# Minibinder edits against a bacterial zinc finger CGNR domain-containing protein

Target, a bacterial zinc finger CGNR domain-containing protein: MCCSLSNATHQKGDSEVPPGAQRWTFHLSGGRLCLDLANTVSWRRSAEPIERLRDYGDVLEWARQALVITPREARTLARAAARHPRQATAVLGRVRIFREAIYRVFAALARGQSPSPADFALLDAEFRGALRHLGLVRGPEGFAVTWTARADALTRPLWPVVRSVAELLTSGELGRLRTCPSANCGWIFLDTTRNGTRRWCDMRVCGNRAKARRYQVRHRRSSS

Starting minibinder: MLERLERAFERFNARMYVIFYKYWALAEEYGDDAYYDIAERVVRFYERVLRLYRRLRYRLRRRA

Predicted structure:
């Protein structure tokens, strides 16, 4: 009995990273949660875009960094995914399909174009599905809407994203949607500056690339 | 030709969504990993076609 006790000194949650391990740090620079999900493919306009959601664990890490789920919820979902690995892989595929529909719809809207009917229908279907997990609760300060589904529902990270899609579409803010003009990028962001002056998805990334490219062009022209 | 490519992909896209959600719904209804496996295979096929579509679209945009 006494020899079966586990060592509890390392019971800190998923905020603890093993030595030598690194996790991708998401930029989360879209200005809305659904755009942050859309921006989980790097260099979208290049010949070889980079997928940042490689497995279900990456979905949980994105959701944790984006404050969609708590560290405790992330641990619960990680354990559920380990028990149901085929379902977890299917959820990953659903997340990637949903993400691509978000990207195409809002990229079209950023260009003042009508979105694909199939992509919009997918977003509507995901919205209707997520609403089944909302519930009304009564708390000390009145009634609230909250997510009431089981803590181990593997689709949990999607539900706030689906809400974000609907909120952005109905917000009156679509005129502030931009795609990053940097070569090969294509990330989407909502320009919330007062003067509409944000040009880059992230100055530390694409803004700096534009500066470096202008320097090279000037020096190539002057040396010819 | 870019417009025709984009319309062809739109029709493919719509068809793949129907197939994916059909097997997703069966997997959820029966709790059956075989249906989750089929749904995942549909996504992998879709993603291969999507990658090819993006490469072709990228090349056509550069030539225009």
């Amino acid at each position: 009995m006494c020899c079966s006790l586990s060592n509890a000194t390392h019971q800190k949650g998923d905020s603890e990273v093993p030595p030598g391990a690194q996790r991708w740090t998401f930029h989360l620079s879209g200005g809305r949660l659904c755009l942050d999900l859309a921006n989980t493919v790097s260099w979208r306009r290049s010949a070889e875009p980079i997928e940042r959601l490689r497995d279900y664990g990456d979905v949980l890490e994105w959701a944790r960094q984006a404050l969609v789920i708590t560290p405790r919820e992330a641990r619960t979902l990680a354990r559920a995914a380990a028990r149901h690995p085929r379902q977890a892989t299917a959820v990953l595929g659903r997340v990637r399909i949903f993400r691509e529909a978000i990207y195409r719809v809002f990229a079209a809207l950023a260009r003042g174009q009508s979105p694909s009917p199939a992509d919009f229908a997918l977003l509507d279907a995901e919205f209707r599905g997520a609403l089944r997990h909302l519930g009304l609760v009564r708390g000390p300060e009145g009634f609230a809407v909250t997510w009431t589904a089981r803590a181990d529902a593997l689709t949990r990270p999607l539900w706030p994203v689906v809400r974000s899609v609907a909120e952005l579409l109905t917000s009156g803010e679509l005129g502030r949607l931009r795609t990053c003009p940097s070569a090969n990028c294509g990330w989407i962001f909502l320009d919330t500056t007062r003067n509409g002056t944000r040009r880059w998805c992230d100055m530390r990334v694409c803004g700096n690339r534009a500066k470096a490219r202008r320097y090279q062009v000037r020096h190539r022209r002057s040396s010819s | 030709m870019l417009e025709r490519l984009e319309r062809a992909f739109e029709r493919f896209n719509a068809r793949m969504y129907v197939i994916f959600y059909k097997y997703w719904a069966l997997a959820e209804e029966y709790g059956d990993d075989a249906y989750y496996d089929i749904a995942e295979r549909v996504v992998r096929f879709y993603e291969r076609v999507l990658r090819l579509y993006r490469r072709l679209r990228y090349r056509l945009r550069r030539r225009a």

All structures and binding effects described here are inferred by computation, and none has been measured.

## The target's Thr89 to Ile97 stretch

The first mutant carries Glu40Gln in helix 2 of the binder, where the glutamate rests against the target's Thr89. This edit is worth a look, because it greatly improves predicted binding to the target. Gln40 keeps the Thr89 contact. Elsewhere, the binder's Leu50 reaches target Glu100, while its Asn13 loses hydrogen bonds to target Arg104 and Asp119, and its Tyr58 leaves target Arg45. These contacts do not readily explain the gain, but an amide may be cheaper than a carboxylate to shield from water beside a neutral threonine. The mutant becomes the parent, the best design so far and the basis for further edits.

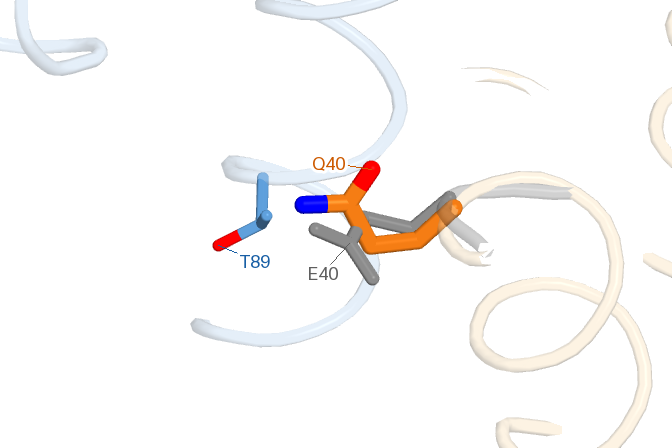
Glu40Gln is shown beside target Thr89, with the old side chain in gray, the new one in orange and target residues in blue. Here and below, any dashes link polar atoms that lie close in one sampled model; only those that persist from model to model count as bonds in the text.

The next mutant combines Tyr17Trp and Phe20Trp in helix 1 with Tyr58Arg in helix 2. On the target, Tyr17 lies against Ile97, Ala118, Asp119 and Leu122 and hydrogen-bonds to Arg104 and Asp119. Phe20 touches target Arg94 and Ile97, and Tyr58 touches target Ser46 and Ala47. Introduced into the binder, these edits give a predicted affinity that is severely compromised, so the parent stays. The mutant cannot be placed reliably on the target. Two bulky indoles may crowd the surface around target Ile97, although no single edit can be blamed.

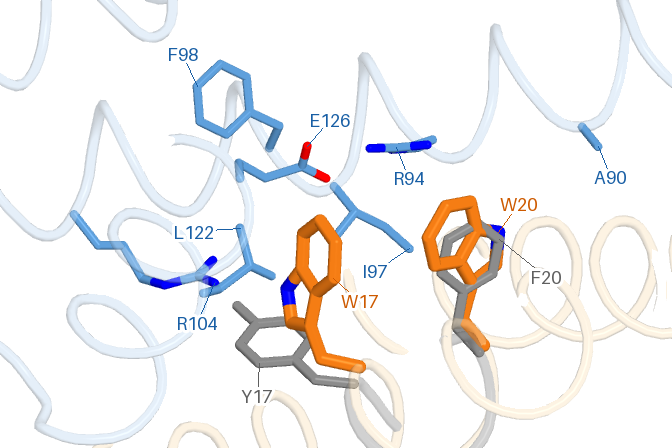
Tyr17Trp and Phe20Trp are overlaid on the parent's pose, near target residues including Arg94, Ile97, Arg104 and Leu122.

Phe20Tyr adds a hydroxyl to the binder ring that meets target Arg94 and Ile97. The prediction: a much worse binder, which is set aside. Tyr20 keeps both contacts and hydrogen-bonds to the backbone of target Ala90, and the binder's Asn13 regains its bond to target Asp119. However, the binder's Glu28 loses a hydrogen bond to target Gln87, and its Tyr36 parts from target Arg86. The site probably has little room beyond a phenyl ring, so even a bonded hydroxyl may disturb the neighboring fit.

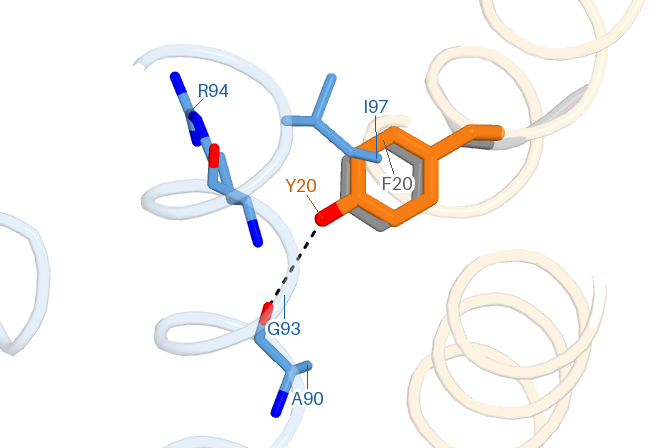
Phe20Tyr is shown with target Ala90, Gly93, Arg94 and Ile97.

## Along binder helix 2

Glu47Phe replaces a binder glutamate that forms a salt bridge with target Arg96. Of the parent and this mutant, the better predicted binder is clearly the mutant, which becomes the new parent. Phe47 lies across target Arg96, Ile97 and Glu100, and the binder's Arg51 gains a salt bridge with target Glu48. Covering the isoleucine and the aliphatic stems of its charged neighbors is probably worth more than an exposed ion pair. The edit also removes a negative charge from the vicinity of Glu100.

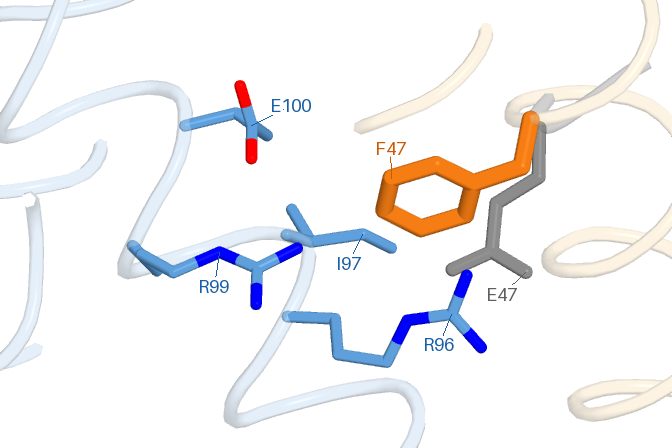
Glu47Phe is shown with target Arg96, Ile97, Arg99 and Glu100.

Phe47Asp exchanges that ring, which touches target Arg96, Ile97 and Glu100, for a short acid. The edit merits attention because it sharply impairs predicted binding, and Phe47 is retained. No dependable binding arrangement emerges. Aspartate presumably gives up the nonpolar contact and may be too short to pair with Arg96 as glutamate does.

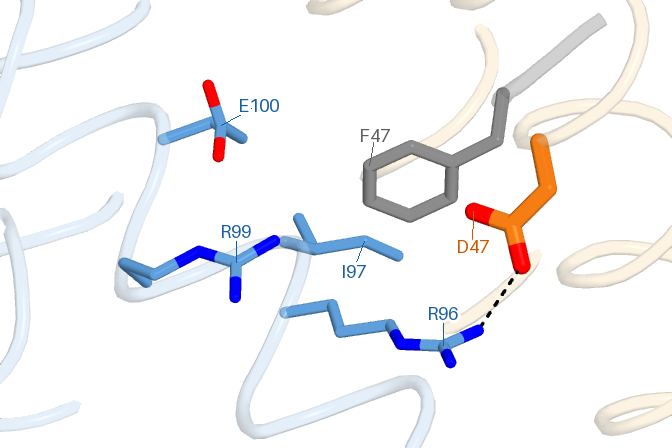
Phe47Asp is shown with target Arg96, Ile97, Arg99 and Glu100.

Arg54His alters a binder arginine that pairs with target Glu100 but also sits near the like charge of target Arg44. Introduced into the binder, it gives a predicted affinity that is essentially conserved, and the parent stands. His54 touches target Pro49 instead, and the salt bridge from binder Arg51 to target Glu48 disappears. Relief of repulsion and the new contact may offset the lost ion pairs.

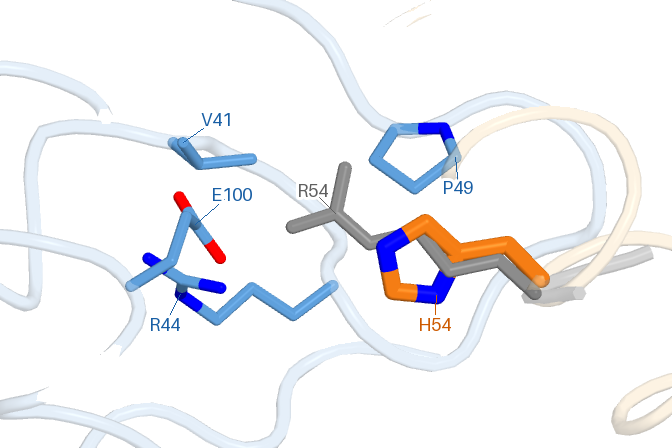
Arg54His is shown with target Val41, Arg44, Pro49 and Glu100.

Arg57Ala shortens a binder side chain that has no persistent contact with the target. The prediction: no appreciable change in binding, and the edit is not kept. Ala57 likewise makes no lasting contact, which suggests that this position lies outside the interface.

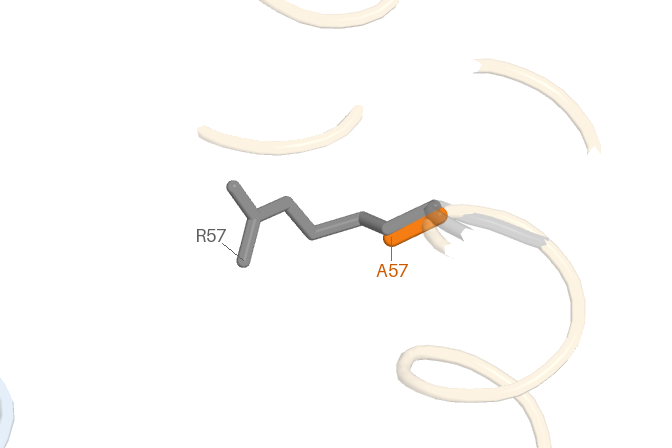
Arg57Ala is shown with no target residue near enough to be drawn.

Asp33Tyr, Tyr46Arg and Arg54Gln are made together along helix 2. Asp33 touches target Arg86, Tyr46 lies against target Ile97 and hydrogen-bonds to target Arg104, and Arg54 pairs with target Glu100. Between parent and mutant, the better predicted binder is the parent by a wide margin, and it stays. The mutant's position on the target is too uncertain to assign contacts. A positive charge at binder position 46 could repel Arg104 and suit Ile97 poorly, but the other two edits may also contribute.

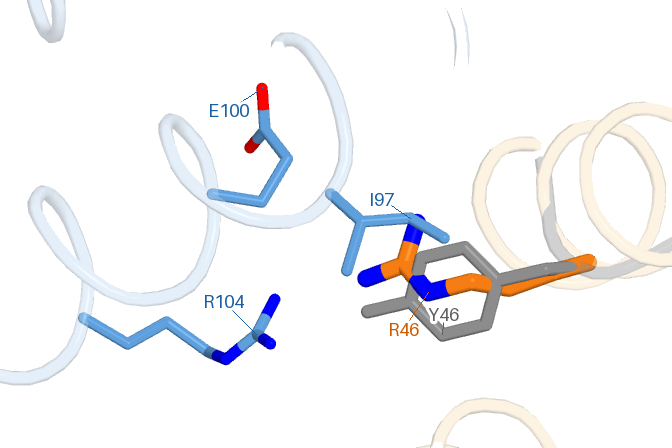
Tyr46Arg is overlaid on the parent's pose beside target Ile97, Glu100 and Arg104.

## Contacts shared between the two helices

One mutant joins Asn13Glu and Ala14Arg in helix 1 with Gln40Glu in helix 2. Asn13 only grazes target Arg104 and Asp119, Ala14 is marginally in reach of target Ala118, and Gln40 rests on target Thr89. The combination is worth a look, because it clearly impairs predicted binding, and it is dropped. Glu13 forms a salt bridge with Arg104 but lies near the like charge of Asp119. Arg14 meets Ala118, and Glu40 still touches Thr89. The binder's Glu10 gains a hydrogen bond to target Ser116, while its Arg51 loses target Glu48. Restoring the acid at position 40 is a plausible cause, given the first mutant, although repulsion at position 13 may add to it.

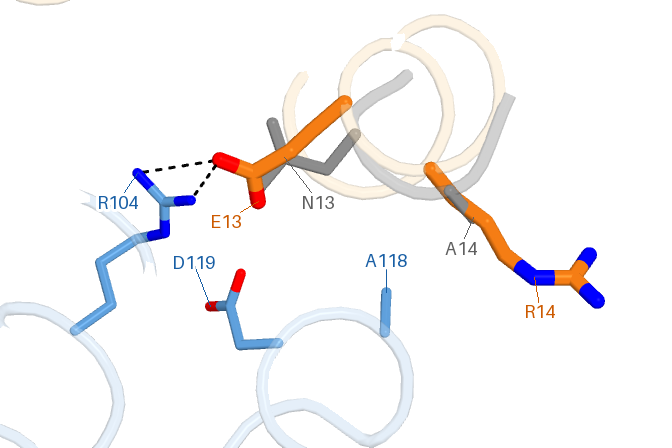
Asn13Glu and Ala14Arg are shown with target Arg104, Ala118 and Asp119.

Trp24Phe in helix 1 is combined with Gln40Thr and Val43Ser in helix 2. Trp24 covers target Ala90, Val91, Arg94 and Thr155, Gln40 touches target Thr89, and Val43 faces target Gly93. Introduced into the binder, the three edits give a predicted affinity that is clearly improved, and all pass into the new parent. Phe24 keeps the tryptophan's contacts except Thr155. Thr40 stays against Thr89 and adds a hydrogen bond to the backbone of target Ala90. Ser43 still faces Gly93, which the binder's Phe20 now also reaches. Smaller side chains may let the binder settle closer to this flat part of the target helix, but the gain cannot be assigned to any one edit.

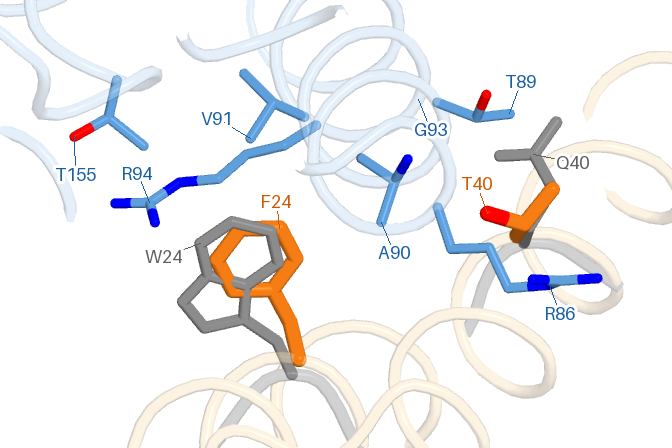
Trp24Phe and Gln40Thr are shown with target residues including Thr89, Ala90, Val91, Arg94 and Thr155.

## The rim and its polar contacts

Arg44Glu reverses the charge of a helix 2 residue that only brushes target Thr89. The prediction: binding is about unchanged, so the parent is kept. Glu44 has no sustained contact with the target, and charge probably matters little at a position this peripheral.

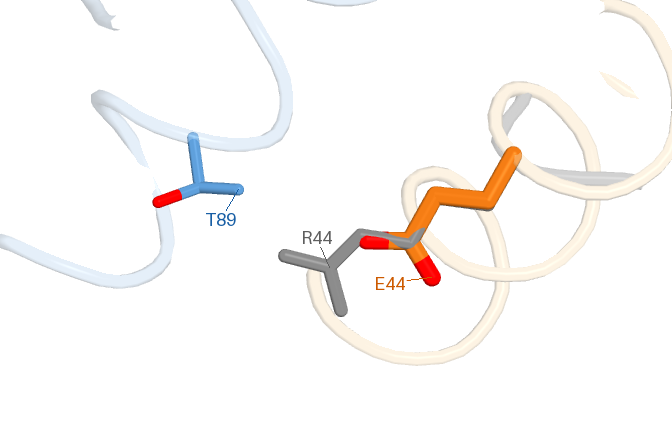
Arg44Glu in the binder is shown near target Thr89.

Glu10Leu changes a helix 1 residue in slight contact with target Ser116. Of parent and mutant, neither is predicted to bind appreciably better, and the parent remains. Leu10 settles against Ser116, and the binder's Asn13 hydrogen-bonds to target Arg104 and Asp119. These additions at the edge of the interface appear to be worth little, perhaps because water competes for the same polar groups.

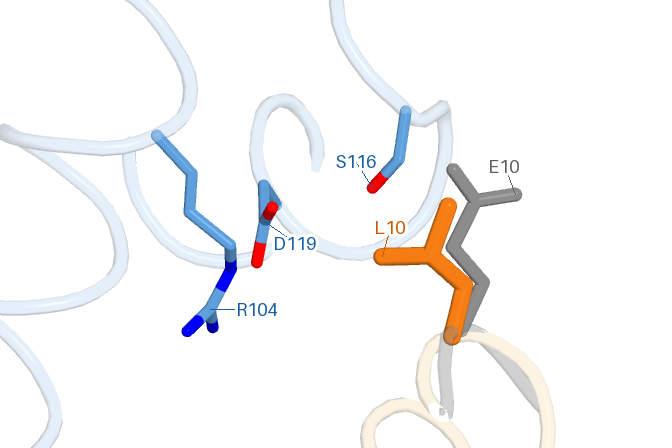
Glu10Leu is shown with target Arg104, Ser116 and Asp119.

Tyr21Met in helix 1 accompanies Tyr46Ile and Arg51Gln in helix 2. Tyr21 touches target Arg94, Leu122 and Glu126, with a hydrogen bond to the last. Tyr46 meets target Ile97 and bonds to target Arg104, and Arg51 pairs with target Glu48. This mutant is of interest because it hardly moves predicted binding, and it is not carried forward. Met21 retains only Arg94, Ile46 retains only Ile97, and Gln51 skims target Pro49. The binder's Tyr17 gives up target Ile97, Arg104 and Ala118 and bonds to Glu126, while its Arg54 gains Pro49. This rearrangement may compensate in part, but the contacts do not fully explain why so many losses are tolerated.

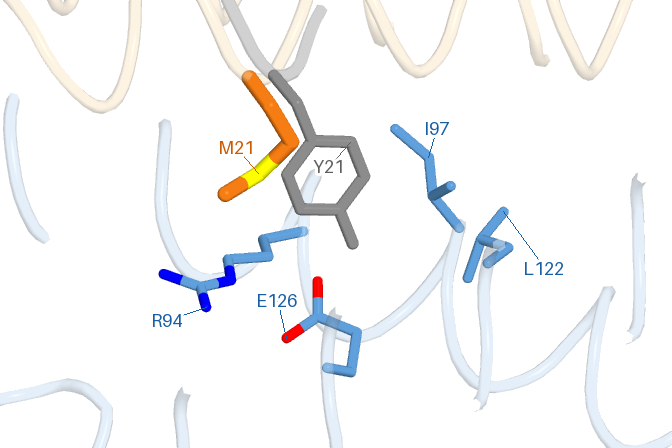
Tyr21Met is shown with target Arg94, Ile97, Leu122 and Glu126.

Arg54His is tried again in the current parent, where the binder's arginine still pairs with target Glu100 near target Arg44. Introduced here, it gives a predicted affinity that is roughly conserved, so Arg54 stays. His54 again touches target Pro49, consistent with attraction and repulsion nearly cancelling for arginine at this position.

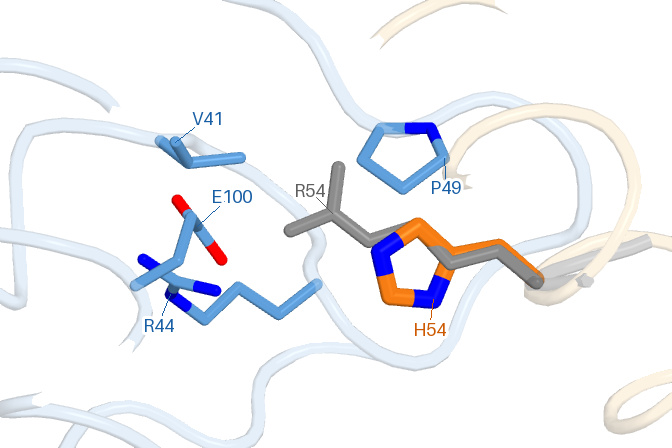
Arg54His in the current parent is shown with target Val41, Arg44, Pro49 and Glu100.

Tyr36Phe removes the hydroxyl from a helix 2 residue that lies against target Arg86, Gln87 and Ala90 and hydrogen-bonds to Gln87. The prediction: no real change in binding, and the parent is retained. Phe36 touches the same three residues, but Gln87 loses its hydrogen bonds to both this position and the binder's Glu28. The ring therefore seems to matter more than the hydroxyl.

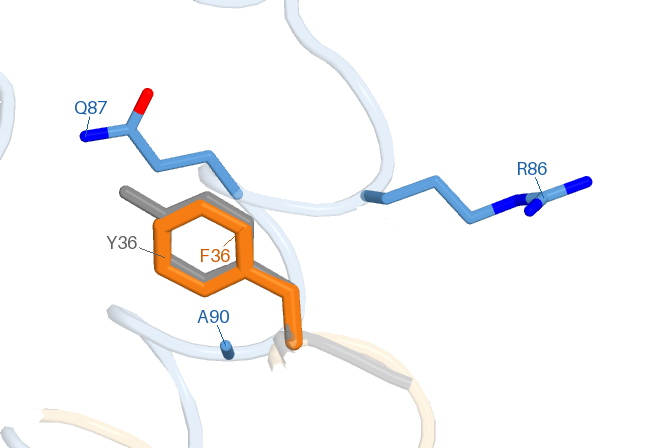
Tyr36Phe is shown with target Arg86, Gln87 and Ala90.

## The complex

The best design overall carries Trp24Phe, Glu40Thr (by way of glutamine), Val43Ser and Glu47Phe. It is predicted to bind far better than the starting minibinder, and its interface is modelled with confidence.

Final minibinder: MLERLERAFERFNARMYVIFYKYFALAEEYGDDAYYDIATRVSRFYFRVLRLYRRLRYRLRRRA

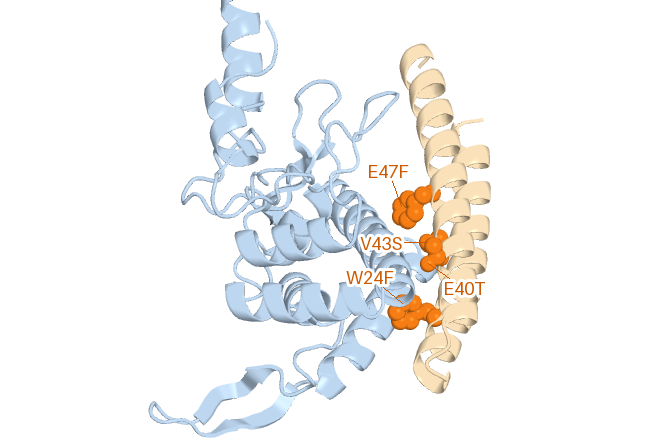
The whole final complex is shown with the target in pale blue, the binder in pale orange and the side chains that differ from the start as orange spheres.

## What the target wants from a binder

The predictions favor close, largely uncharged contact along the target helix from Arg86 to Arg104. Binder positions 20 and 47, both touching target Ile97, favor phenylalanine, and position 40 favors a neutral polar side chain beside target Thr89. Phe24 and a small Ser43 fit near target Ala90 and Gly93, although they are supported only in combination with Thr40. Position 36 accepts either tyrosine or phenylalanine. Tyr17, Tyr21 and Tyr46 extend the modelled interface toward target Arg104, Leu122 and Glu126, but the latter two give way to aliphatic residues at little predicted cost in one combined mutant. Binder positions 10, 44, 54 and 57 tolerate the single edits tried.

The predictions argue against acids at binder positions 40 and 47 and against tyrosine at 20. Tryptophans at 17 and 20 and arginine at 46 are also suspect, though they appear only alongside other edits. An added hydrogen bond or salt bridge does not by itself ensure better predicted binding to this target.